Target, acylphosphatase from Listeria monocytogenes serotype 4b: MARDTAILRVTGFVQGVGFRYTTKHVAYKYDISGTVKNLDDGSVEIHAIAEEENLNKFIDAIKKGPSPGCRIEHVYIYKGAPVEERKTFDIVY

Starting nanobody, numbered sequentially along the chain: QLQLVESGGGLVQAGGSMRLSCAASRNVEEMVVGWHRQAPGKQRELVAKIFNKVTIYADSVKGRFTISRDNTKNTVYLQMNSLKVEDTAVYYCAAESLFDDVDYWGQGTQVTVSS

Backbone model:
């Protein structure tokens, strides 16, 4: 029914390893709208909008490390976050 | 370590307007900042949140309240228009970090709407 939102902040070895591209692929697999962005401190920030079940599947996939070259240290999750509505999932800069 | 100080509350007639301010002791651009309120005998409830330029409002205040921020002053505002007696509450500023699980709360400011 209603679409849920979340902001994820992913730390670890997550930049320069295909993480954003793989995240976009996983997002389309689970019908996620939103964005993924590399941050200056080496972490990655993800904004996600989806039906609750798909959002949970997406979060689980991110926690497992969707890219073979990445090493996840921690995933911070803020559910119910203020996220800009979108119909697509985009890498932003 | 972050301190939040609310100001701007007071007594206002129904139909009136009031602006609350939440001054932060440091930059809060990377945090979700919001306003909550607690009426006598009720549980604290979300009023509005902001992250970057995106906002969320409780249904009871949509169209009447506007949350905004001024990053040069580390301050978040709540503009309250068309106030109702039901808006009477202590209003609290809160900030949530995306880097850890620590929430910060202000002391609260009383808003009283008289009919």
């Amino acid at each position: 029914m209603a679409r849920d939102t979340a902001i994820l902040r992913v730390t670890g070895f997550v930049q320069g390893v295909g993480f954003r591209y793989t995240t976009k692929h996983v997002a389309y697999k689970y019908d996620i709208s939103g964005t993924v962005k590399n941050l200056d401190d080496g972490s990655v920030e993800i904004h996600a909008i989806a039906e609750e079940e798909n959002l949970n599947k997406f979060i689980d996939a991110i926690k497992k490390g969707p890219s073979p070259g990445c090493r996840i240290e921690h995933v911070y999750i803020y559910k119910g976050a203020p996220v800009e509505e979108r119909k697509t999932f985009d890498i932003v800069y | 370590q972050l301190q939040l100080v609310e100001s701007g509350g007071g007594l206002v007639q129904a139909g009136g307007s009031m602006r609350l301010s939440c001054a932060a002791s440091r930059n809060v651009e990377e945090m979700v900042v919001g306003w909550h309120r607690q009426a006598p005998g009720k549980q604290r409830e979300l009023v509005a949140k902001i992250f970057n330029k995106v906002t969320i409002y409780a249904d009871s205040v949509k169209g009447r309240f506007t949350i905004s921020r001024d990053n040069t002053k580390n301050t978040v505002y709540l503009q309250m228009n068309s106030l109702k007696v039901e808006d009477t509450a202590v209003y609290y500023c809160a900030a949530e970090s995306l880097f850890d699980d620590v929430d910060y709360w202000g002391q609260g400011t009383q808003v009283t709407v008289s009919s």

All structures, and all gains, losses and neutral effects described here, were computed rather than measured.

## Variant 1

The substitution p.Asn52Arg changed CDR2 of the starting nanobody, which had no reliably modelled placement on the target and so no assignable contacts. When it was introduced, predicted binding improved, and the variant became the parent sequence. Arg52 formed a salt bridge with target Glu45, which may have helped position the binder despite the nearby positive charge of target Arg9.

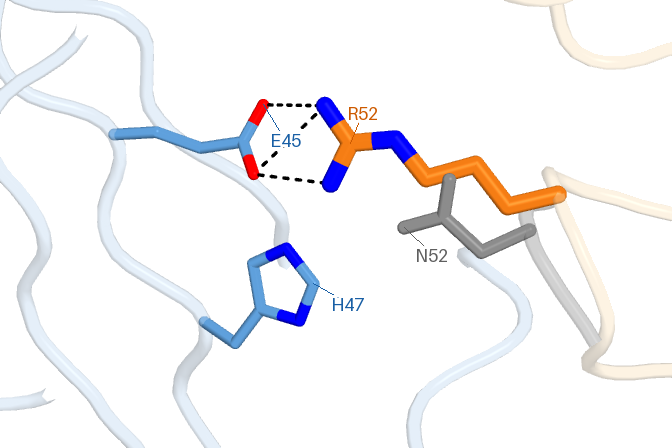
The p.Asn52Arg site with target Glu45 and His47, showing the old side chain in gray, the new in orange and target residues in blue. These views use one predicted model apiece and draw its polar contacts as dashes; some don't hold up in repeat predictions, and the text doesn't count them.

## Variant 2

In p.Arg52Glu + p.Glu96Ile + p.Phe99Ser, the salt-bridging arginine was replaced along with two CDR3 residues: Glu96, which had touched and hydrogen-bonded to target Tyr78, and Phe99, which had rested against target Arg9 and Tyr76. Predicted affinity was far lower, and the parent sequence was kept. No dependable binding geometry remained. Repulsion between Glu52 and target Glu45 was a plausible cause, but was not tested alone.

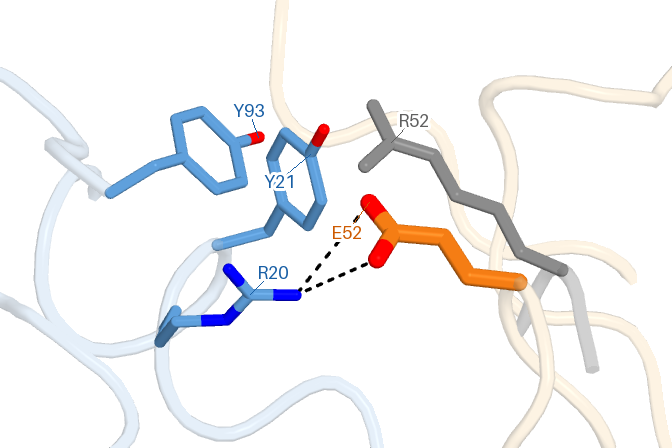
The p.Arg52Glu site, with the old binder laid onto the new pose and target Arg20, Tyr21 and Tyr93 drawn.

## Variant 3

The pair p.Glu96Met + p.Asp100Val removed two CDR3 acids, the first hydrogen-bonded to target Tyr78 and the second grazing target Tyr76. With these, the modelled binder gripped about as well, and neither was kept. Met96 lay against Tyr78 without the hydrogen bond, and Val100 remained peripheral. Binder Lys49 also lost its bond to Tyr78, and Val54 its contact with target Glu84.

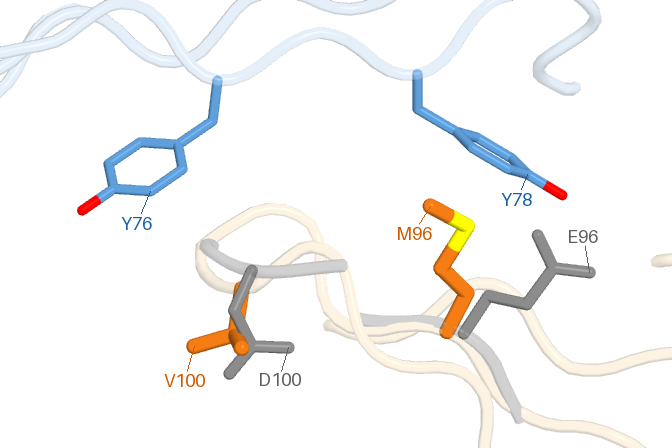
The p.Glu96Met + p.Asp100Val sites with target Tyr76 and Tyr78.

## Variant 4

Two aromatic residues changed in p.Phe51Tyr + p.Phe99Ser. Phe51, in CDR2, had contacted target Ile7 and Pro82, and Phe99 target Arg9 and Tyr76. This variant was expected to bind more tightly and became the parent sequence. Tyr51 retained the ring's contacts and added packing and a hydrogen bond to target Glu45, while Ser99 only brushed its neighbours. Binder Lys49 also settled against target Tyr78. The new tyrosine hydroxyl offered a likely explanation, although neither substitution was isolated.

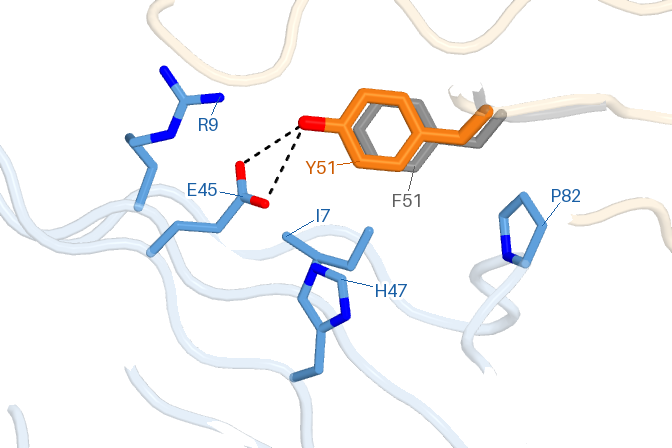
The p.Phe51Tyr site with target Ile7, Arg9, Glu45, His47 and Pro82.

## Variant 5

The substitution p.Asp101Gly removed a CDR3 side chain at a position that scarcely reached target Tyr76. When it entered the parent sequence, computed binding declined, and the variant was set aside. Gly101 made similarly little contact, while binder Glu96 switched its hydrogen bond from target Tyr78 to Tyr76 and Leu98 gained contact with Tyr76. Glycine's flexibility may have allowed a less favorable loop arrangement in this background.

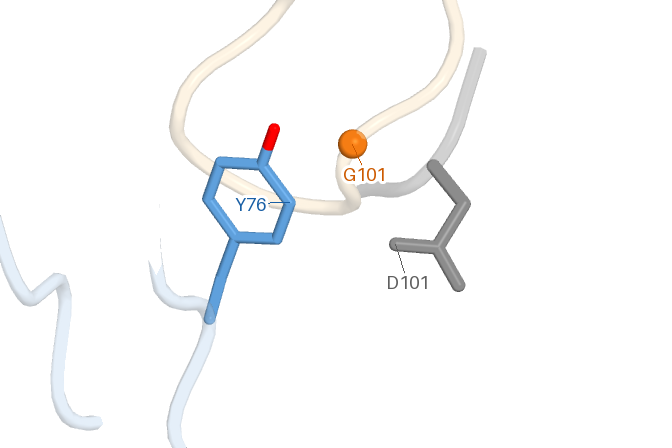
The p.Asp101Gly site with target Tyr76.

## Variant 6

In CDR1, p.Glu29Ile replaced a residue with no persistent target contact. Predicted affinity seemed unchanged, and the parent sequence stood. Ile29 likewise stayed off the target. Binder Glu30 gained a salt bridge to target Arg9, while Arg52 lost its bridge to target Glu45 and Lys49 its packing against target Tyr78, changes that may have cancelled out.

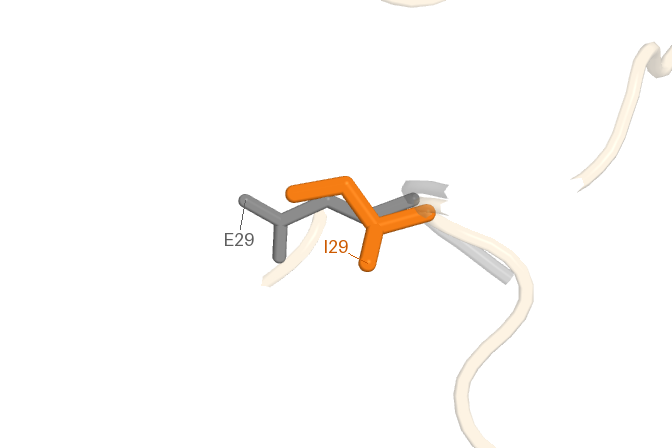
The p.Glu29Ile site, with no target residue near enough to draw.

## Variant 7

The combination p.Val32Ile + p.Glu96Leu + p.Asp101Gly spanned CDR1 and CDR3. Val32 had touched target Tyr78 and Pro82, Glu96 had hydrogen-bonded to Tyr78, and Asp101 had skimmed target Tyr76. With these substitutions, the binder was predicted to grip far better, and all were carried forward.

Ile32 contacted Pro82, Leu96 lay against Tyr78, and the backbones of binder Ser97, Leu98 and Gly101 now hydrogen-bonded to that tyrosine as Lys49 withdrew from it. Since p.Asp101Gly alone had been unfavorable, context mattered. Perhaps a nonpolar residue at 96 freed Tyr78 to bond with a backbone that glycine allowed to bend around it.

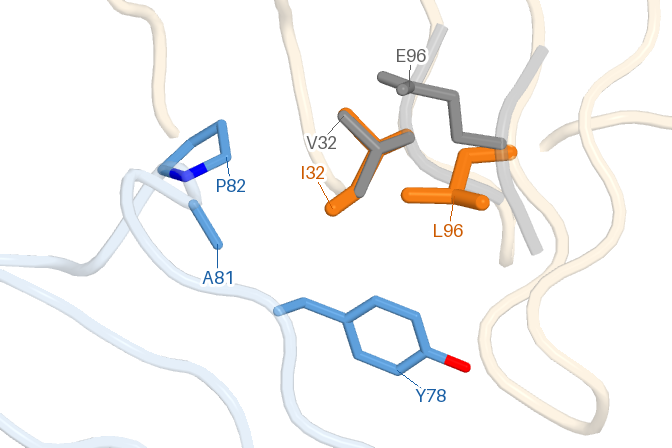
The p.Val32Ile + p.Glu96Leu sites with target Tyr78, Ala81 and Pro82.

## Variant 8

The CDR2 residues replaced in p.Lys49Gln + p.Tyr51Ile + p.Ile56Asp had all touched target Pro82. Lys49 had also bonded to the backbone of target Gly80, and Tyr51 had engaged target Ile7 and Glu45. The variant was expected to bind about as tightly and was not adopted. The Pro82 contacts and Gly80 bond survived, but Ile51 reached neither Ile7 nor Glu45. New contact between binder Ile32 and target Ala81 may have compensated.

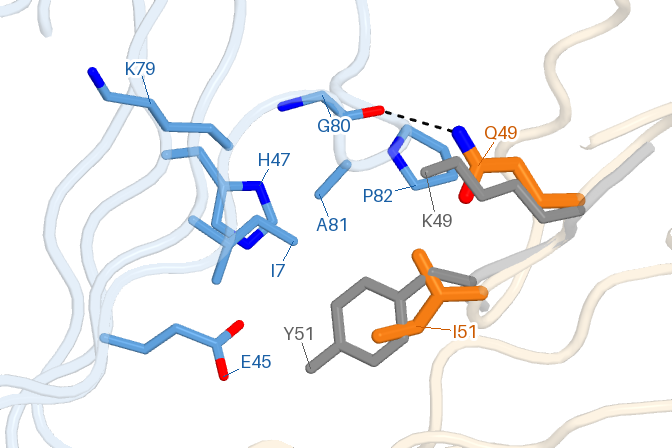
The p.Lys49Gln + p.Tyr51Ile sites with target residues including Ile7, Glu45, Gly80 and Pro82.

## Variant 9

Before p.Ile56Val + p.Asp100Thr + p.Asp103Glu, Ile56 had rested on target Pro82, Asp100 had grazed target Tyr76 and Tyr78, and Asp103 in CDR3 had lacked a regular partner. When these were introduced, predicted binding held steady, and the parent sequence remained. Each new residue behaved like its predecessor, consistent with the neutral result, and binder Ile32 additionally reached target Ala81.

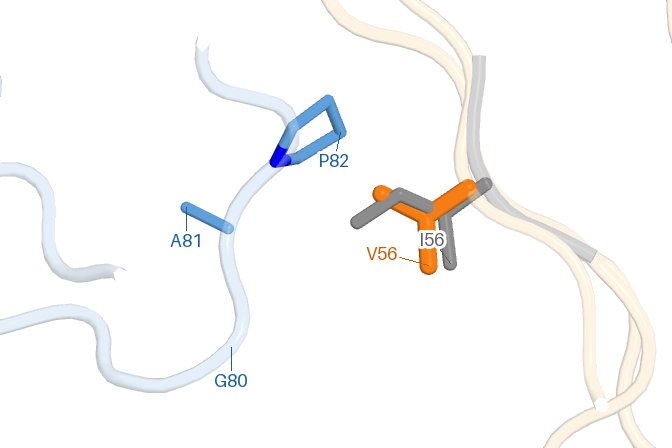
The p.Ile56Val site with target Gly80, Ala81 and Pro82.

## Variant 10

The pair p.Leu98Trp + p.Gly101Met enlarged two CDR3 residues whose backbones had bonded to target Tyr78, against which Leu98 had also packed. Computed affinity was far lower, and both were discarded. Trp98 spread across target Ile7, Arg9 and Tyr78, and Met101 touched target Tyr76, but the backbone bonds from 97, 98 and 101 vanished. Binder Lys49 also left target Gly80 and Pro82 for Tyr78. The added bulk probably disrupted the loop's close fit.

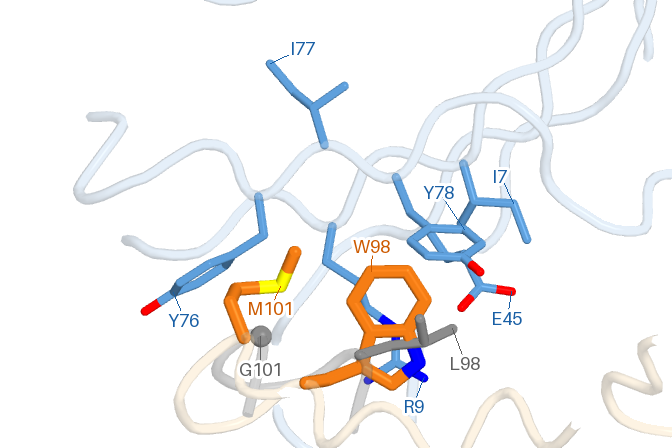
The p.Leu98Trp + p.Gly101Met sites with target residues including Ile7, Arg9, Tyr76 and Tyr78.

## Variant 11

In p.Leu98Ile + p.Asp100Phe, the leucine holding target Tyr78 changed together with an aspartate at the fringe of target Tyr76 and Tyr78. With these, the modelled binder gripped far worse, and the parent sequence was retained. Ile98 contacted target Ile7 instead, Phe100 hardly reached Tyr76, and the CDR3 backbone bonds to Tyr78 were lost. Either branching near the backbone at 98 or bulk at 100 could have displaced the loop.

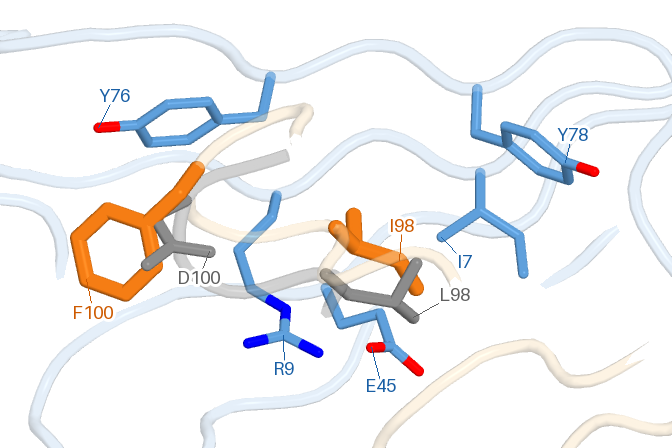
The p.Leu98Ile + p.Asp100Phe sites with target Ile7, Arg9, Glu45, Tyr76 and Tyr78.

## Variant 12

The substitutions p.Val54Asn + p.Leu96Phe replaced a CDR2 valine lying along target Pro82, Val83 and Glu84 and a leucine against target Tyr78. The variant was expected to bind about as tightly and was not kept. Asn54 lost only Glu84, and Phe96 stayed on Tyr78. Binder Ser97 and Leu98 lost their backbone bonds, but Gly101 kept its own, and renewed Tyr78 contacts from binder Ile32 and Lys49 may have made up the difference.

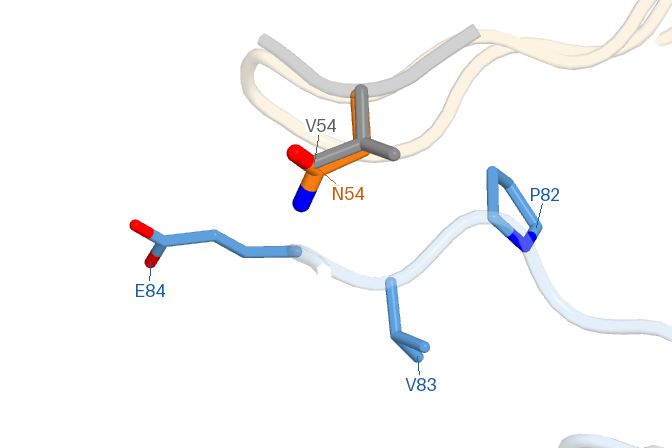
The p.Val54Asn site with target Pro82, Val83 and Glu84.

## Variant 13

On its own, p.Ile56Val shortened a side chain resting on target Pro82. When it was introduced, predicted binding declined, so Ile56 stayed. Val56 still touched Pro82, and the contacts did not explain the loss. The accompanying substitutions in variant 9 may have masked this cost.

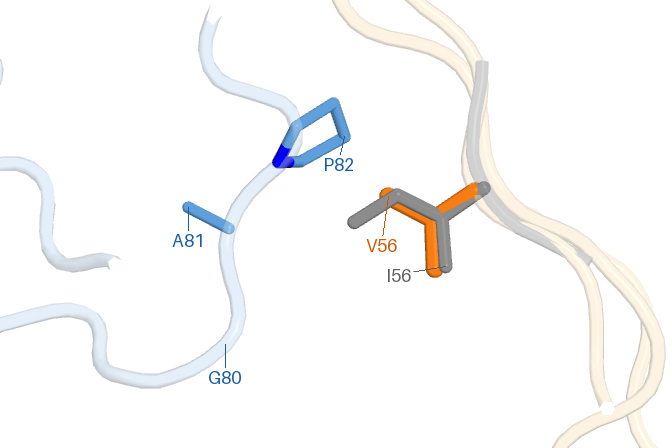
The p.Ile56Val site beside target Gly80, Ala81 and Pro82.

## Variant 14

The pair p.Arg52His + p.Asp100Thr replaced the arginine bridging to target Glu45 near target Lys37, and the aspartate skimming target Tyr76 and Tyr78. Computed affinity appeared about the same, and the parent sequence stood. His52 made no lasting contact, Thr100 stayed marginal, and binder Ile32 reached target Ala81. Relief of repulsion from Lys37 may have balanced the lost salt bridge.

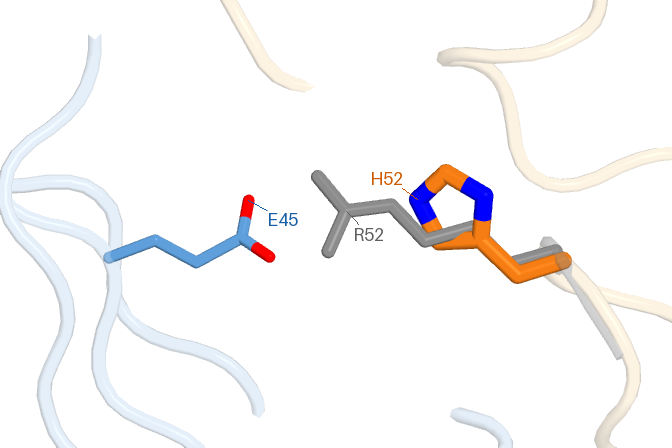
The p.Arg52His site with target Glu45.

## Variant 15

In p.Ile32Trp + p.Leu98Tyr, aromatic residues replaced the isoleucine on target Pro82 and the leucine on target Tyr78. With these, the binder was predicted to grip far worse, and neither was retained. It could no longer be placed reliably. Crowding by one or both rings was plausible, though no contacts were available to confirm it.

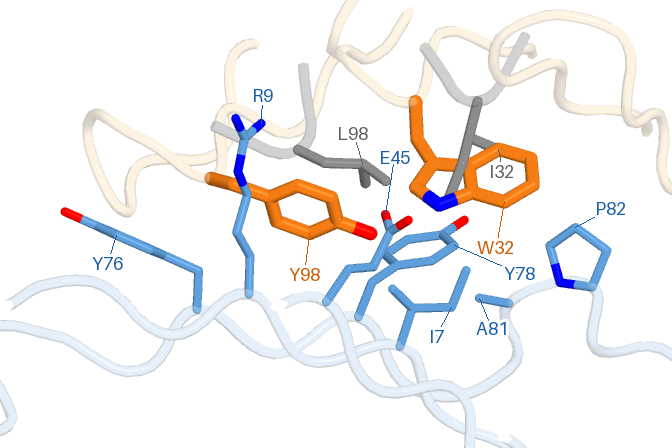
The p.Ile32Trp + p.Leu98Tyr sites with target residues including Ile7, Tyr78, Ala81 and Pro82.

## Variant 16

Within CDR3, p.Ser97Asp + p.Asp100Thr + p.Asp103Glu changed a serine whose backbone had bonded to target Tyr78, an aspartate grazing target Tyr76 and Tyr78, and another without a steady partner. The variant was expected to bind slightly more tightly and became the parent sequence. Asp97 only brushed Tyr78, Thr100 remained peripheral and Glu103 stayed unengaged, so these contacts did not account for the small gain.

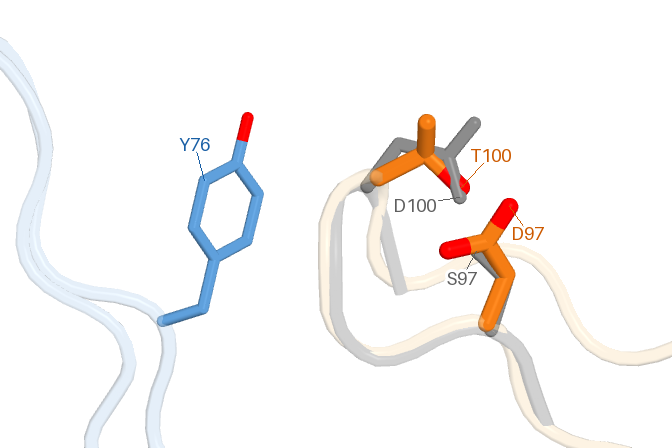
The p.Ser97Asp + p.Asp100Thr sites with target Tyr76.

## Variant 17

In CDR2, p.Ile50Met + p.Arg52His replaced an isoleucine just reaching target Pro82 and the arginine paired with target Glu45 near target Arg9 and Lys37. When both were introduced, modelled binding held steady, and neither was adopted. Met50 remained marginal and His52 disengaged, again suggesting that neighbouring positive charges offset much of the salt bridge's value.

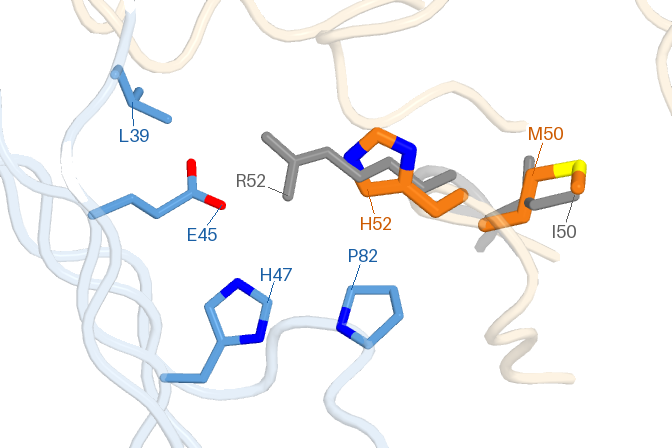
The p.Ile50Met + p.Arg52His sites with target Leu39, Glu45, His47 and Pro82.

## Variant 18

Before p.Glu30Tyr + p.Ile50Met + p.Leu98Ile, Glu30 in CDR1 had grazed target Arg9, Ile50 had grazed target Pro82, and Leu98 had held target Tyr78. The variant's predicted affinity was lower, and the parent sequence was kept. Tyr30 found no stable partner and Met50 stayed peripheral. Ile98 preserved the Tyr78 packing and backbone bond while adding Arg9, and binder Lys53 gained a salt bridge to target Glu84. The contacts left the decline unexplained, although Ile98 had also appeared in unfavorable variant 11.

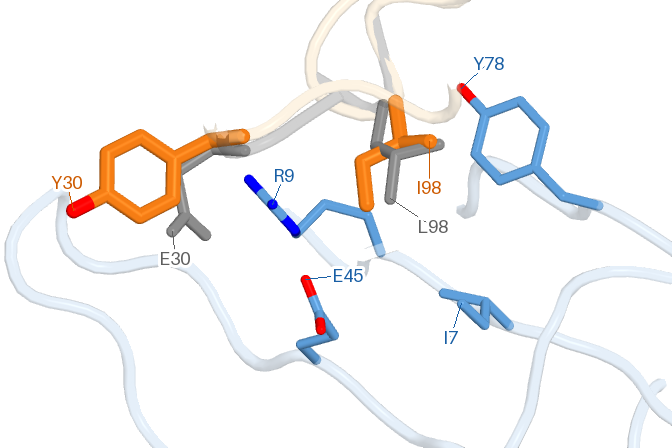
The p.Glu30Tyr + p.Leu98Ile sites with target Ile7, Arg9, Glu45 and Tyr78.

## What the predictions favored

The best design was variant 16, confidently modelled and predicted to bind far better than the start. It carried p.Val32Ile + p.Phe51Tyr + p.Asn52Arg + p.Glu96Leu + p.Ser97Asp + p.Phe99Ser + p.Asp100Thr + p.Asp101Gly + p.Asp103Glu.

Final sequence: QLQLVESGGGLVQAGGSMRLSCAASRNVEEMIVGWHRQAPGKQRELVAKIYRKVTIYADSVKGRFTISRDNTKNTVYLQMNSLKVEDTAVYYCAALDLSTGVEYWGQGTQVTVSS

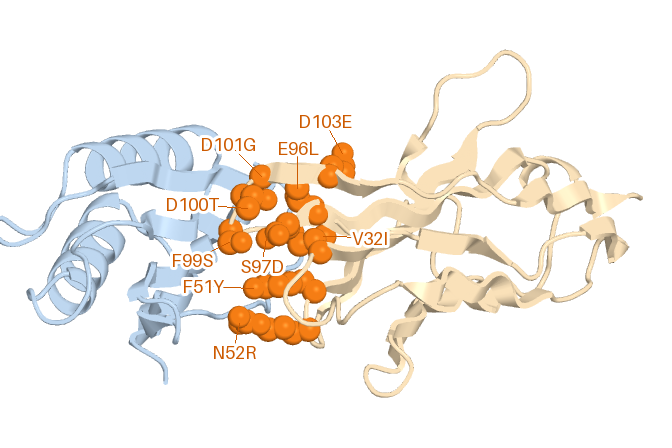
The final complex, with the target pale blue, the binder pale orange and side chains differing from the start as orange spheres.

The predictions favored a CDR3 fitted closely to the target strand bearing Tyr76 and Tyr78. Binder Leu96 and Leu98 supplied nonpolar packing against Tyr78, while backbone hydrogen bonds linked Leu98 and Gly101 to Tyr78 and Ser99 to Tyr76. Glycine at 101 was favored when it arrived with Ile32 and Leu96, but not alone.

The target's Pro82 loop formed a second anchor, met by binder Ile32, Lys49, Tyr51, Val54 and Ile56. Mostly hydrophobic side chains served here, with isoleucine preferred to valine at 56, although polar replacements were tolerated in combinations. At target Glu45, the predictions favored a hydrogen-bonding tyrosine at 51 and arginine at 52, yet neither was indispensable in later backgrounds.

The predictions argued against replacing Leu98, adding bulky side chains at 32, 100 or 101, and placing an acid at 52, though each warning came from combined substitutions. Extra side-chain contacts did not rescue predicted binding when CDR3 lost all its backbone bonds to target Tyr78.